A minibinder against a Roseateles surface antigen domain-containing protein

The starting design is a helical minibinder of 72 residues that has no reliably predicted position on its target, a surface antigen domain-containing protein from Roseateles. The target sequence may represent just one domain of that protein.

Target sequence: MTLGPPAQAAGWIAALKNTPAESFDDEDLQMFLAAGVKALNAEGTPEVVNWSNPATGAAGRFKELRRTETKDGRTCKRLQIWVSMKKWGEKSSVWMACKSEQGRWGLAAAK

Starting design: SSDDAMQILFKILIAFIFFESSGNATEADLREFEAVLAERLSADDTEEARRLLRRVYRIVLERQRERERERE

Backbone model:
Amino acid sequence: MTLGPPAQAAGWIAALKNTPAESFDDEDLQMFLAAGVKALNAEGTPEVVNWSNPATGAAGRFKELRRTETKDGRTCKRLQIWVSMKKWGEKSSVWMACKSEQGRWGLAAAK
Amino acid sequence: SSDDAMQILFKILIAFIFFESSGNATEADLREFEAVLAERLSADDTEEARRLLRRVYRIVLERQRERERERE
């Protein structure tokens, strides 16, 4: 019988709802994540990736501020991330991500 | 405070973005994000963030397994 909630889908949503992320509903979270992945994976001209959810009024933006390359050939991106949320208003922060030798993005210390 | 809670939220959501973008998240990736959180949060906030990050990591792994099964 597979009529109960699938553990995988229910698990990740429930985990986020029981956390400081409770300001996002599930649709907001999905839009935020999709935009972030798109901004990280952009290879050409730096992109501004916007998202919005008319049902909740939540919105956000990922803006690539700078793209650099380390001495050992790793690409790093400096991203500004804006989120406007119903309960917490508009917030933004700047983050740095670098691509490892294995080709995976990791978070670097922001300054 | 609300600013501290927001910062924890951003860090966890950003870590989740990185796990999703990797396609092959590993425990080494999890440990790296835990270390970044420890640099930016108080000890109490870091422990709460670690619990949340581990939940998100399990969810990402489940999604990766689902995608692999669909391709088989």

All structures and changes in binding described here come from computation, and none has been checked by experiment. Each design makes one or more swaps in the template, meaning the best binder so far, and is compared with it.

1. R40N is predicted to improve binding. With asparagine replacing arginine in its second helix, the binder takes up a defined position on the target. Binder Asn40 makes no lasting contact there, so the contacts do not explain the gain, although removing a long, positively charged side chain may help indirectly. This design becomes the template.

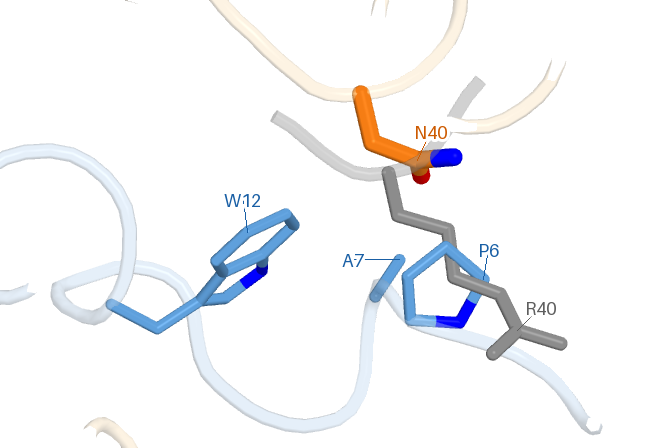
R40N near target Pro6, Ala7 and Trp12, with the old binder laid onto the new pose; in close-ups the old side chain is gray, the new one orange and target residues blue. These views use one predicted model apiece and draw its polar contacts as dashes; the discussion ignores those that don't recur across predictions.

2. With A15E+F18L, the modelled interface improves. Neither of these first-helix positions held a steady contact before. Now binder Leu18 lies against target Trp95, Trp105, Gly106 and Leu107, and binder Glu15 against target Trp12. The binder shifts, bringing its Ser2, Met6 and Ile8 onto target Trp88, Met85 and Ala15 respectively, while its Phe10 leaves target Trp95. Leucine may fit this largely nonpolar patch more easily than a rigid ring, but the two swaps cannot be judged separately. Both are carried forward.

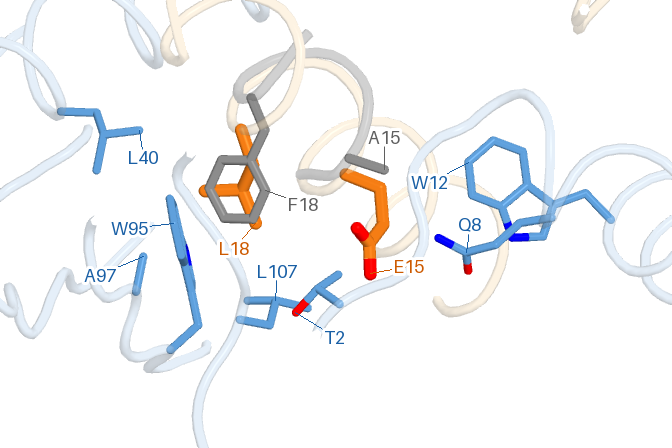
A15E+F18L, shown with target residues including Trp12, Leu40, Trp95 and Leu107.

3. S21A+R63Q is expected to reduce affinity. In the first helix, binder Ala21 keeps the serine's contact with target Leu40 and adds Val37. In the third, binder Gln63 trades the arginine's packing against target Ala34 for a hydrogen bond to the backbone of target Gln30. Other contacts come and go, with binder Leu13 losing target Phe24 and binder Ile17 gaining target Leu40. This mixed picture points to no single cause, and the template stays.

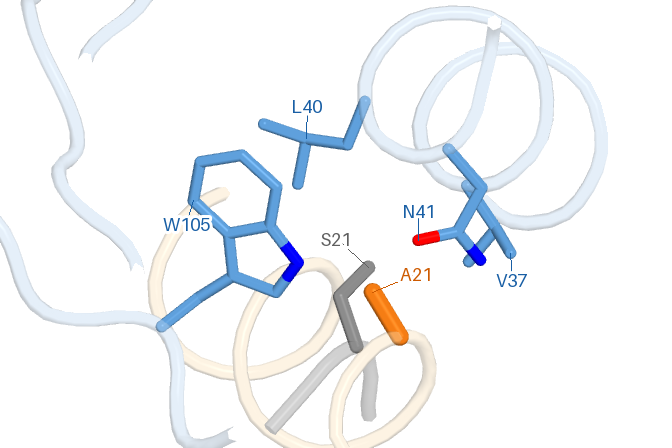
S21A beside target Val37, Leu40, Asn41 and Trp105.

4. E20K+E32S is predicted to impair binding severely. In the template, binder Glu20 in the first helix rests on target Val37, and binder Glu32 in the second on target Pro6. After the swaps, the binder can no longer be placed with confidence. Losing two negative charges and adding a positive one may upset the electrostatics, though neither glutamate had a salt bridge to the target. Neither swap is kept.

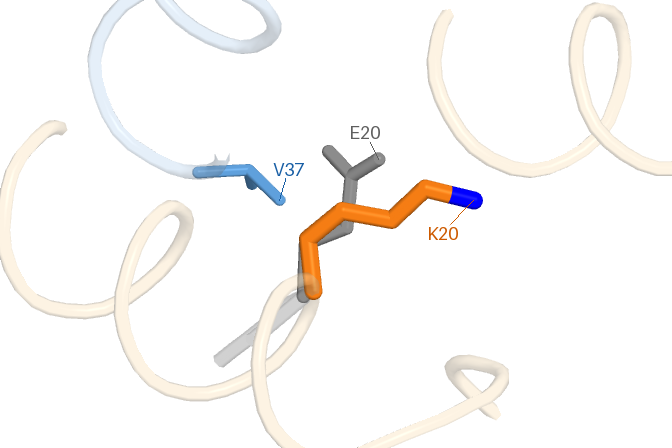
E20K with target Val37.

5. The modelled interface deteriorates with M6Q. Binder Met6, early in the first helix, sits against target Phe24 and Met85, whereas glutamine lies against target Lys91. The binder moves, and its Ser2, Ala5 and Ile8 lose target Trp88, Thr19 and Ala15 respectively. Glutamine is about as long as methionine, so its polar amide is the likelier problem beside these nonpolar residues. The template keeps methionine.

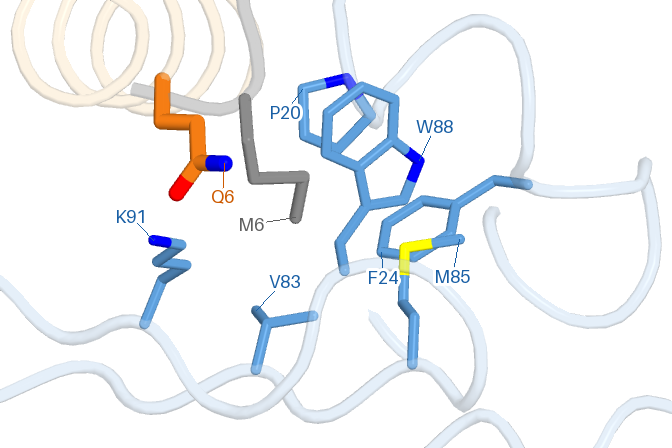
M6Q among target Pro20, Phe24, Val83, Met85, Trp88 and Lys91.

6. E20R is expected to reduce affinity sharply. Where the template sets binder Glu20 against target Val37, this design has no dependable pose at all. A single charge reversal at this position is therefore enough to reproduce the result of design 4. Valine is uncharged, so that contact does not account for the preference, which may involve overall charge or interactions within the binder. The swap is dropped.

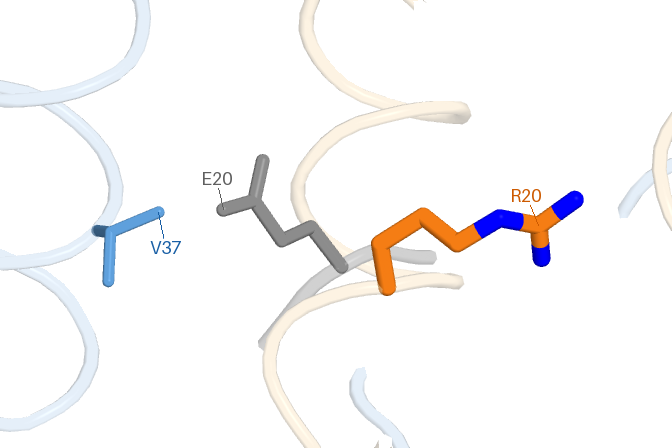
E20R next to target Val37.

7. I14L+L53Q is predicted to improve binding greatly. Binder Ile14 touched target Trp95, and leucine reaches target Ile81 as well. In the third helix, binder Leu53 lay against target Trp12, Ile13 and Leu16, while glutamine has no steady partner. Binder Ile8 and Ile12 also release that stretch of the target. In exchange, binder Leu9 gains target Phe24, binder Phe10 regains target Trp95, and binder Arg55 hydrogen-bonds to the backbone of target Ala21. The pair seems to seat the first helix better on the target's aromatic residues, and both swaps enter the template.

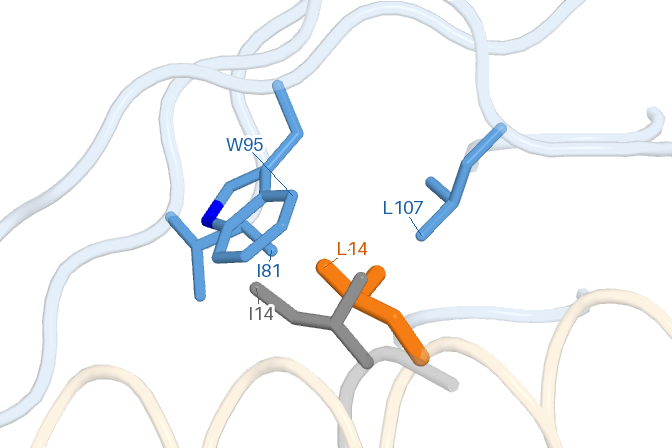
I14L with target Ile81, Trp95 and Leu107.

8. With E48R, the modelled interface deteriorates badly. Binder Glu48, in the third helix, has no persistent target contact in the template, yet arginine here leaves the binder without a reliable placement. The contacts offer no explanation. An acidic residue near the start of a helix often stabilizes it, and that may be the glutamate's role. The template is unchanged.

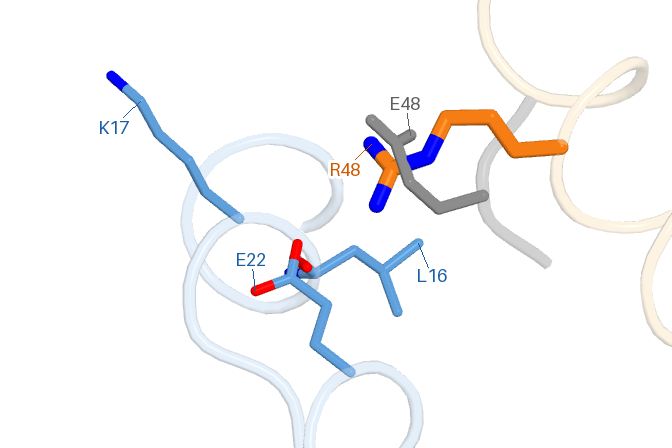
E48R near target Leu16, Lys17 and Glu22, with the variant laid onto the earlier design's pose.

9. L14V is expected to reduce affinity by a wide margin. Binder Leu14 spans target Ile81 and Trp95, but valine, one carbon smaller, retains only the tryptophan. Isoleucine also missed target Ile81, which suggests that leucine, branching farther from the backbone, has the shape to reach both strand residues. Valine's lower tendency to form helices may add to the cost. Leucine stays.

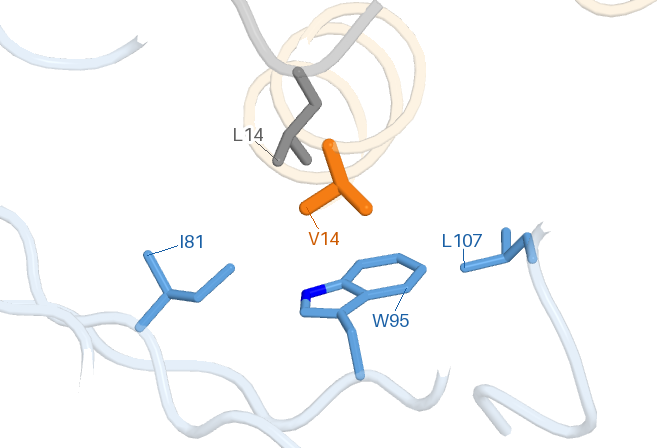
L14V beside target Ile81, Trp95 and Leu107.

10. T46S+E48N is predicted to impair binding strongly. Binder position 46, in a loop, has no steady target contact as either threonine or serine. Binder Asn48 grazes target Leu16 and Thr19, where glutamate had no regular partner, and binder Glu20 picks up target Val37. These small changes do not explain so large a loss. The result fits a need for the acidic residue at binder position 48, although the loop swap may contribute. Both are discarded.

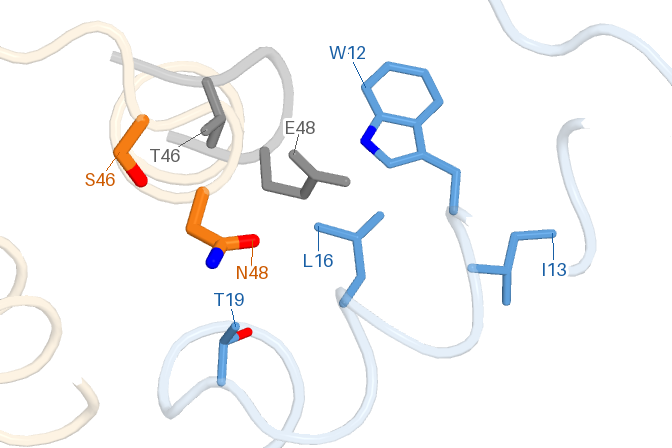
T46S+E48N with target Trp12, Ile13, Leu16 and Thr19.

11. M6Y leaves predicted binding essentially unchanged. Binder Tyr6 keeps the methionine's contacts with target Pro20, Met85 and Lys91, adds target Val83, and hydrogen-bonds to the backbone of target Trp88. Elsewhere, binder Val56 gains target Leu29 and binder Leu9 loses target Pro20. The site appears to accept a large side chain with ample nonpolar surface, whether flexible or aromatic, but the extra contacts bring no clear advantage. The template retains methionine.

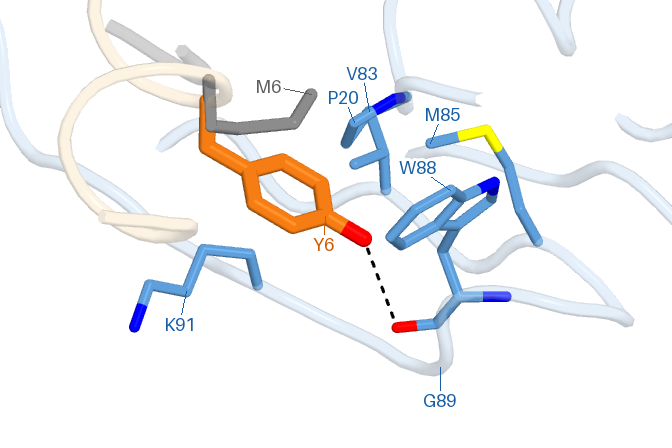
M6Y among target Pro20, Val83, Met85, Trp88, Gly89 and Lys91.

12. Under F10N+K11E, the modelled interface deteriorates markedly. The ring of binder Phe10 nestles among target Phe32, Ile81, Val83, Ser93 and Trp95. Asparagine hydrogen-bonds to the serine and still meets the tryptophan, but gives up the rest. Binder position 11 lies against target Trp95 as either lysine or glutamate. Binder Leu9 also loses target Phe24, while binder Val56 gains target Leu29. A hydrogen bond probably cannot repay the lost hydrophobic packing, though the charge reversal may share the blame. Neither swap is adopted.

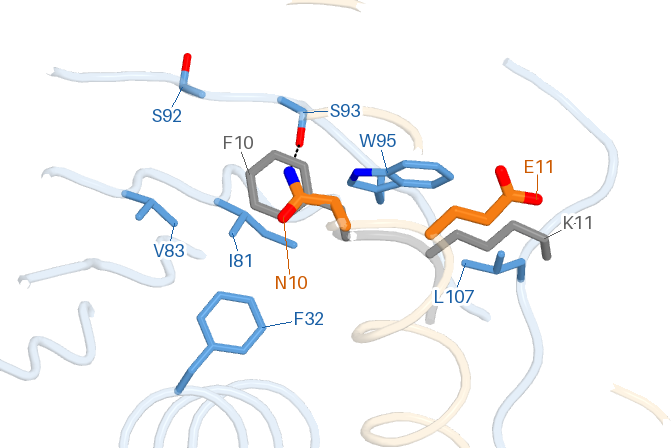
F10N+K11E with target residues including Phe32, Ile81, Val83, Ser93 and Trp95.

13. L9A+S21R is expected to reduce affinity drastically. In the template, binder Leu9 covers target Pro20, Ala21 and Phe24, and binder Ser21 fits against target Leu40 and Trp105. The new design has no trustworthy pose. Alanine removes nonpolar surface from one part of the first helix, and arginine adds bulk and charge to another. Either could plausibly unseat the binder, and the template stands.

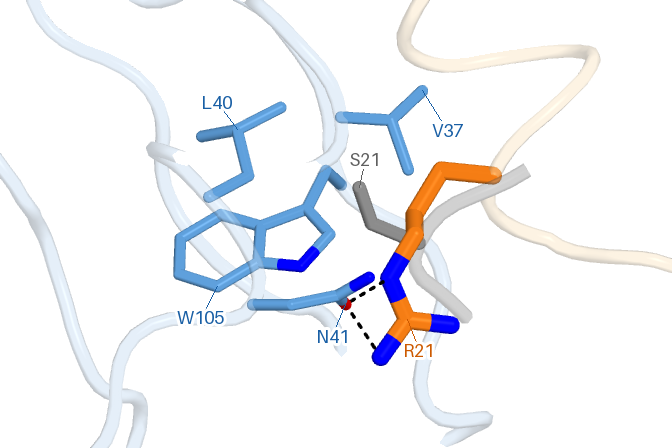
S21R beside target Val37, Leu40, Asn41 and Trp105.

14. V60A+E62R is expected to enhance affinity. Both third-helix positions are peripheral. Binder residue 60 only brushes target Leu33, before and after, and binder Arg62 skims target Gln30 where glutamate had no steady contact. The gains appear elsewhere, as binder Glu20, Ile59 and Arg63 settle against target Val37, Leu33 and Gln30 respectively. Together the swaps may let the binder lie more snugly along this target helix. Both join the template.

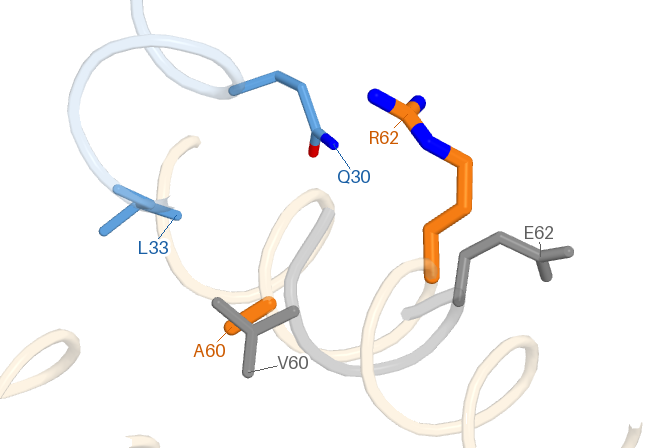
V60A+E62R with target Gln30 and Leu33.

15. M6Q+S21A is predicted to impair binding. Binder Gln6 touches target Trp88 and Lys91 but loses the methionine's hold on target Pro20 and Met85. Binder Ala21 keeps the serine's contacts, including a hydrogen bond from its backbone to target Asn41, and adds target Val37. As the pose shifts, the salt bridge between binder Asp3 and target Lys91 breaks, and binder Ser2 and Ala5 lose their packing. The loosened start of the helix echoes design 5, making glutamine the likelier cause. Both swaps are set aside.

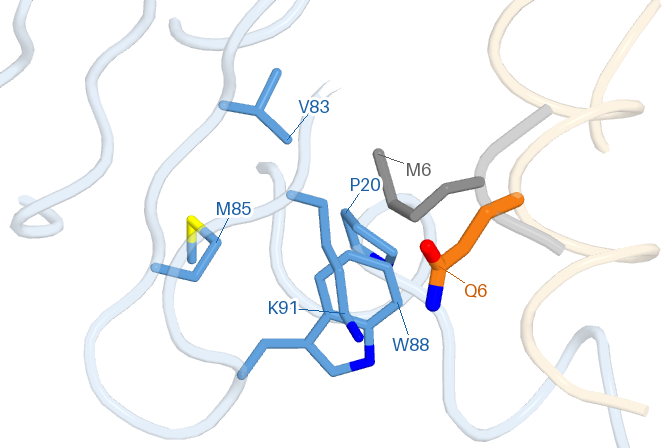
M6Q with target Pro20, Val83, Met85, Trp88 and Lys91.

16. With E20R+R63Q, the modelled interface deteriorates severely. The template has binder Glu20 on target Val37 and binder Arg63 along target Gln30, Leu33 and Ala34, but this design cannot be placed reliably. E20R alone had the same effect on an earlier template, so the result says little about the glutamine. Neither swap goes forward.

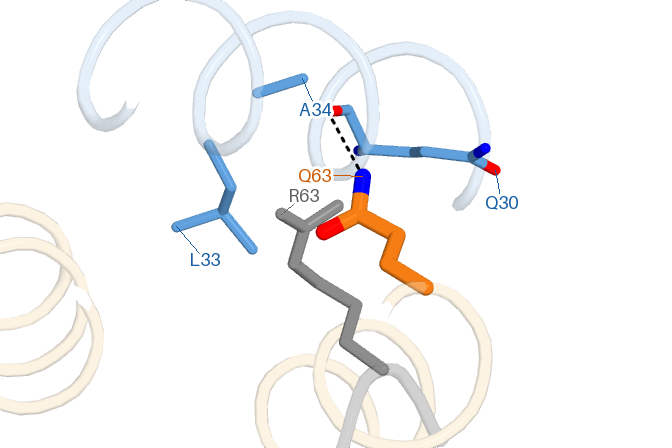
R63Q beside target Gln30, Leu33 and Ala34.

17. D3E+N24V is expected to reduce affinity substantially. Binder Asp3 forms a salt bridge with target Lys91, whereas glutamate makes only glancing contact with target Ser93 and Trp95, and the whole binder sits differently. Binder position 24, in a loop, has no stable target contact in either form. The longer acid may suit the salt bridge poorly, or valine may resist a loop conformation that asparagine adopts easily. The template is retained.

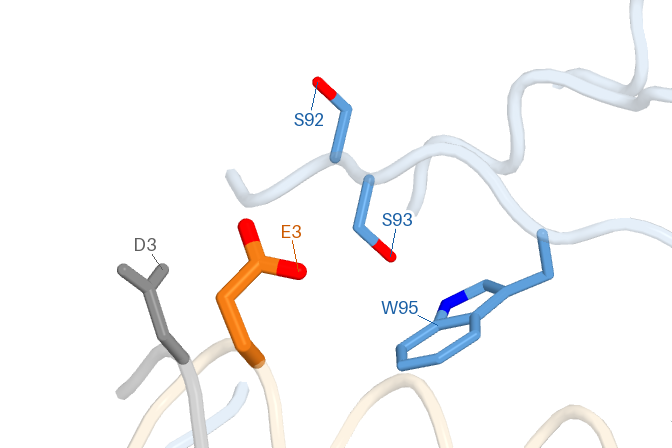
D3E near target Ser92, Ser93 and Trp95, with the old binder laid onto the new pose.

18. S21A+E32R is predicted to impair binding heavily. Binder Ala21 touches target Val37 and Leu40, but the serine's contact with target Trp105 and its backbone hydrogen bond to target Asn41 are gone. Binder Arg32 brings a positive charge close to target Arg104, where glutamate had no steady contact. The binder shifts, and among other exchanges its Phe10 loses target Phe32 and gains Lys91. Repulsion between the arginines is a plausible cause, since the other designs containing S21A lose less. Neither swap is kept.

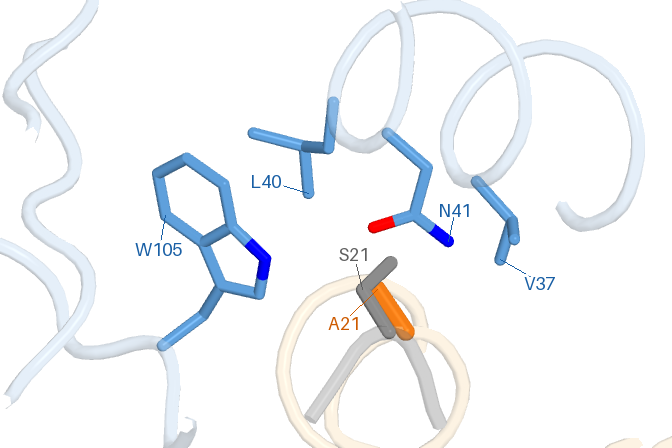
S21A with target Val37, Leu40, Asn41 and Trp105.

The best design overall is design 14, which carries I14L+A15E+F18L+R40N+L53Q+V60A+E62R. Its interface is modelled with confidence, and it is predicted to bind far better than the starting design.

Final design: SSDDAMQILFKILLEFILFESSGNATEADLREFEAVLAENLSADDTEEARRLQRRVYRIALRRQRERERERE

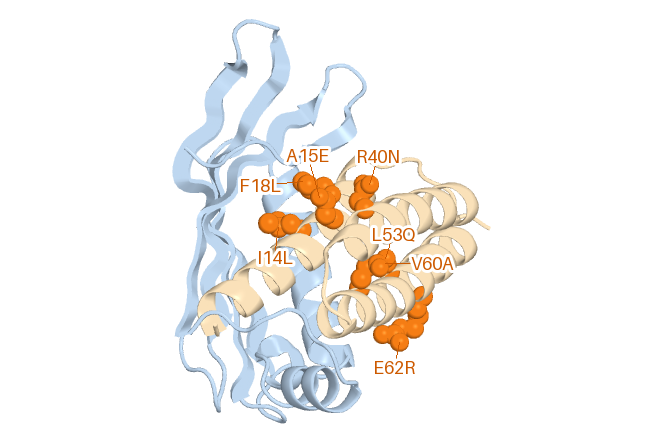
The whole final complex, with the target pale blue, the binder pale orange and the side chains that differ from the start as orange spheres.

The predictions favor a binder whose first helix lays a hydrophobic face across the target's helices and strands. At its center, binder Phe10 supplies a ring for target Phe32, Ile81, Val83 and Trp95, and binder Leu14 reaches both target Ile81 and Trp95. Binder Leu13 and Ile17 add aliphatic packing around target Phe32 and Leu33, although neither is varied here, and binder Leu18 covers target Leu40, Trp105 and Leu107. Nearer the start of the helix, binder Leu9 meets target Phe24, and binder position 6 suits methionine or tyrosine against target Pro20 and Met85.

Around this core, the favored model has polar residues. Binder Asp3 pairs with target Lys91, binder Gln7 hydrogen-bonds to target Ser93, and the binder's small Ser21 and Ser22 fit beside target Trp105. The third helix provides a second surface, with binder Arg55 forming a salt bridge to target Asp26 and binder Val56, Ile59 and Arg63 gathered around target Leu33.

The predictions argue against glutamine at binder position 6, valine at 14, and positive charge in place of binder Glu20 or Glu48, even though those glutamates make only modest contact with the target. Less directly, because the evidence comes from paired swaps, they also discourage shrinking binder Leu9 or Phe10, replacing binder Asp3 or Ser21, and placing an arginine near target Arg104.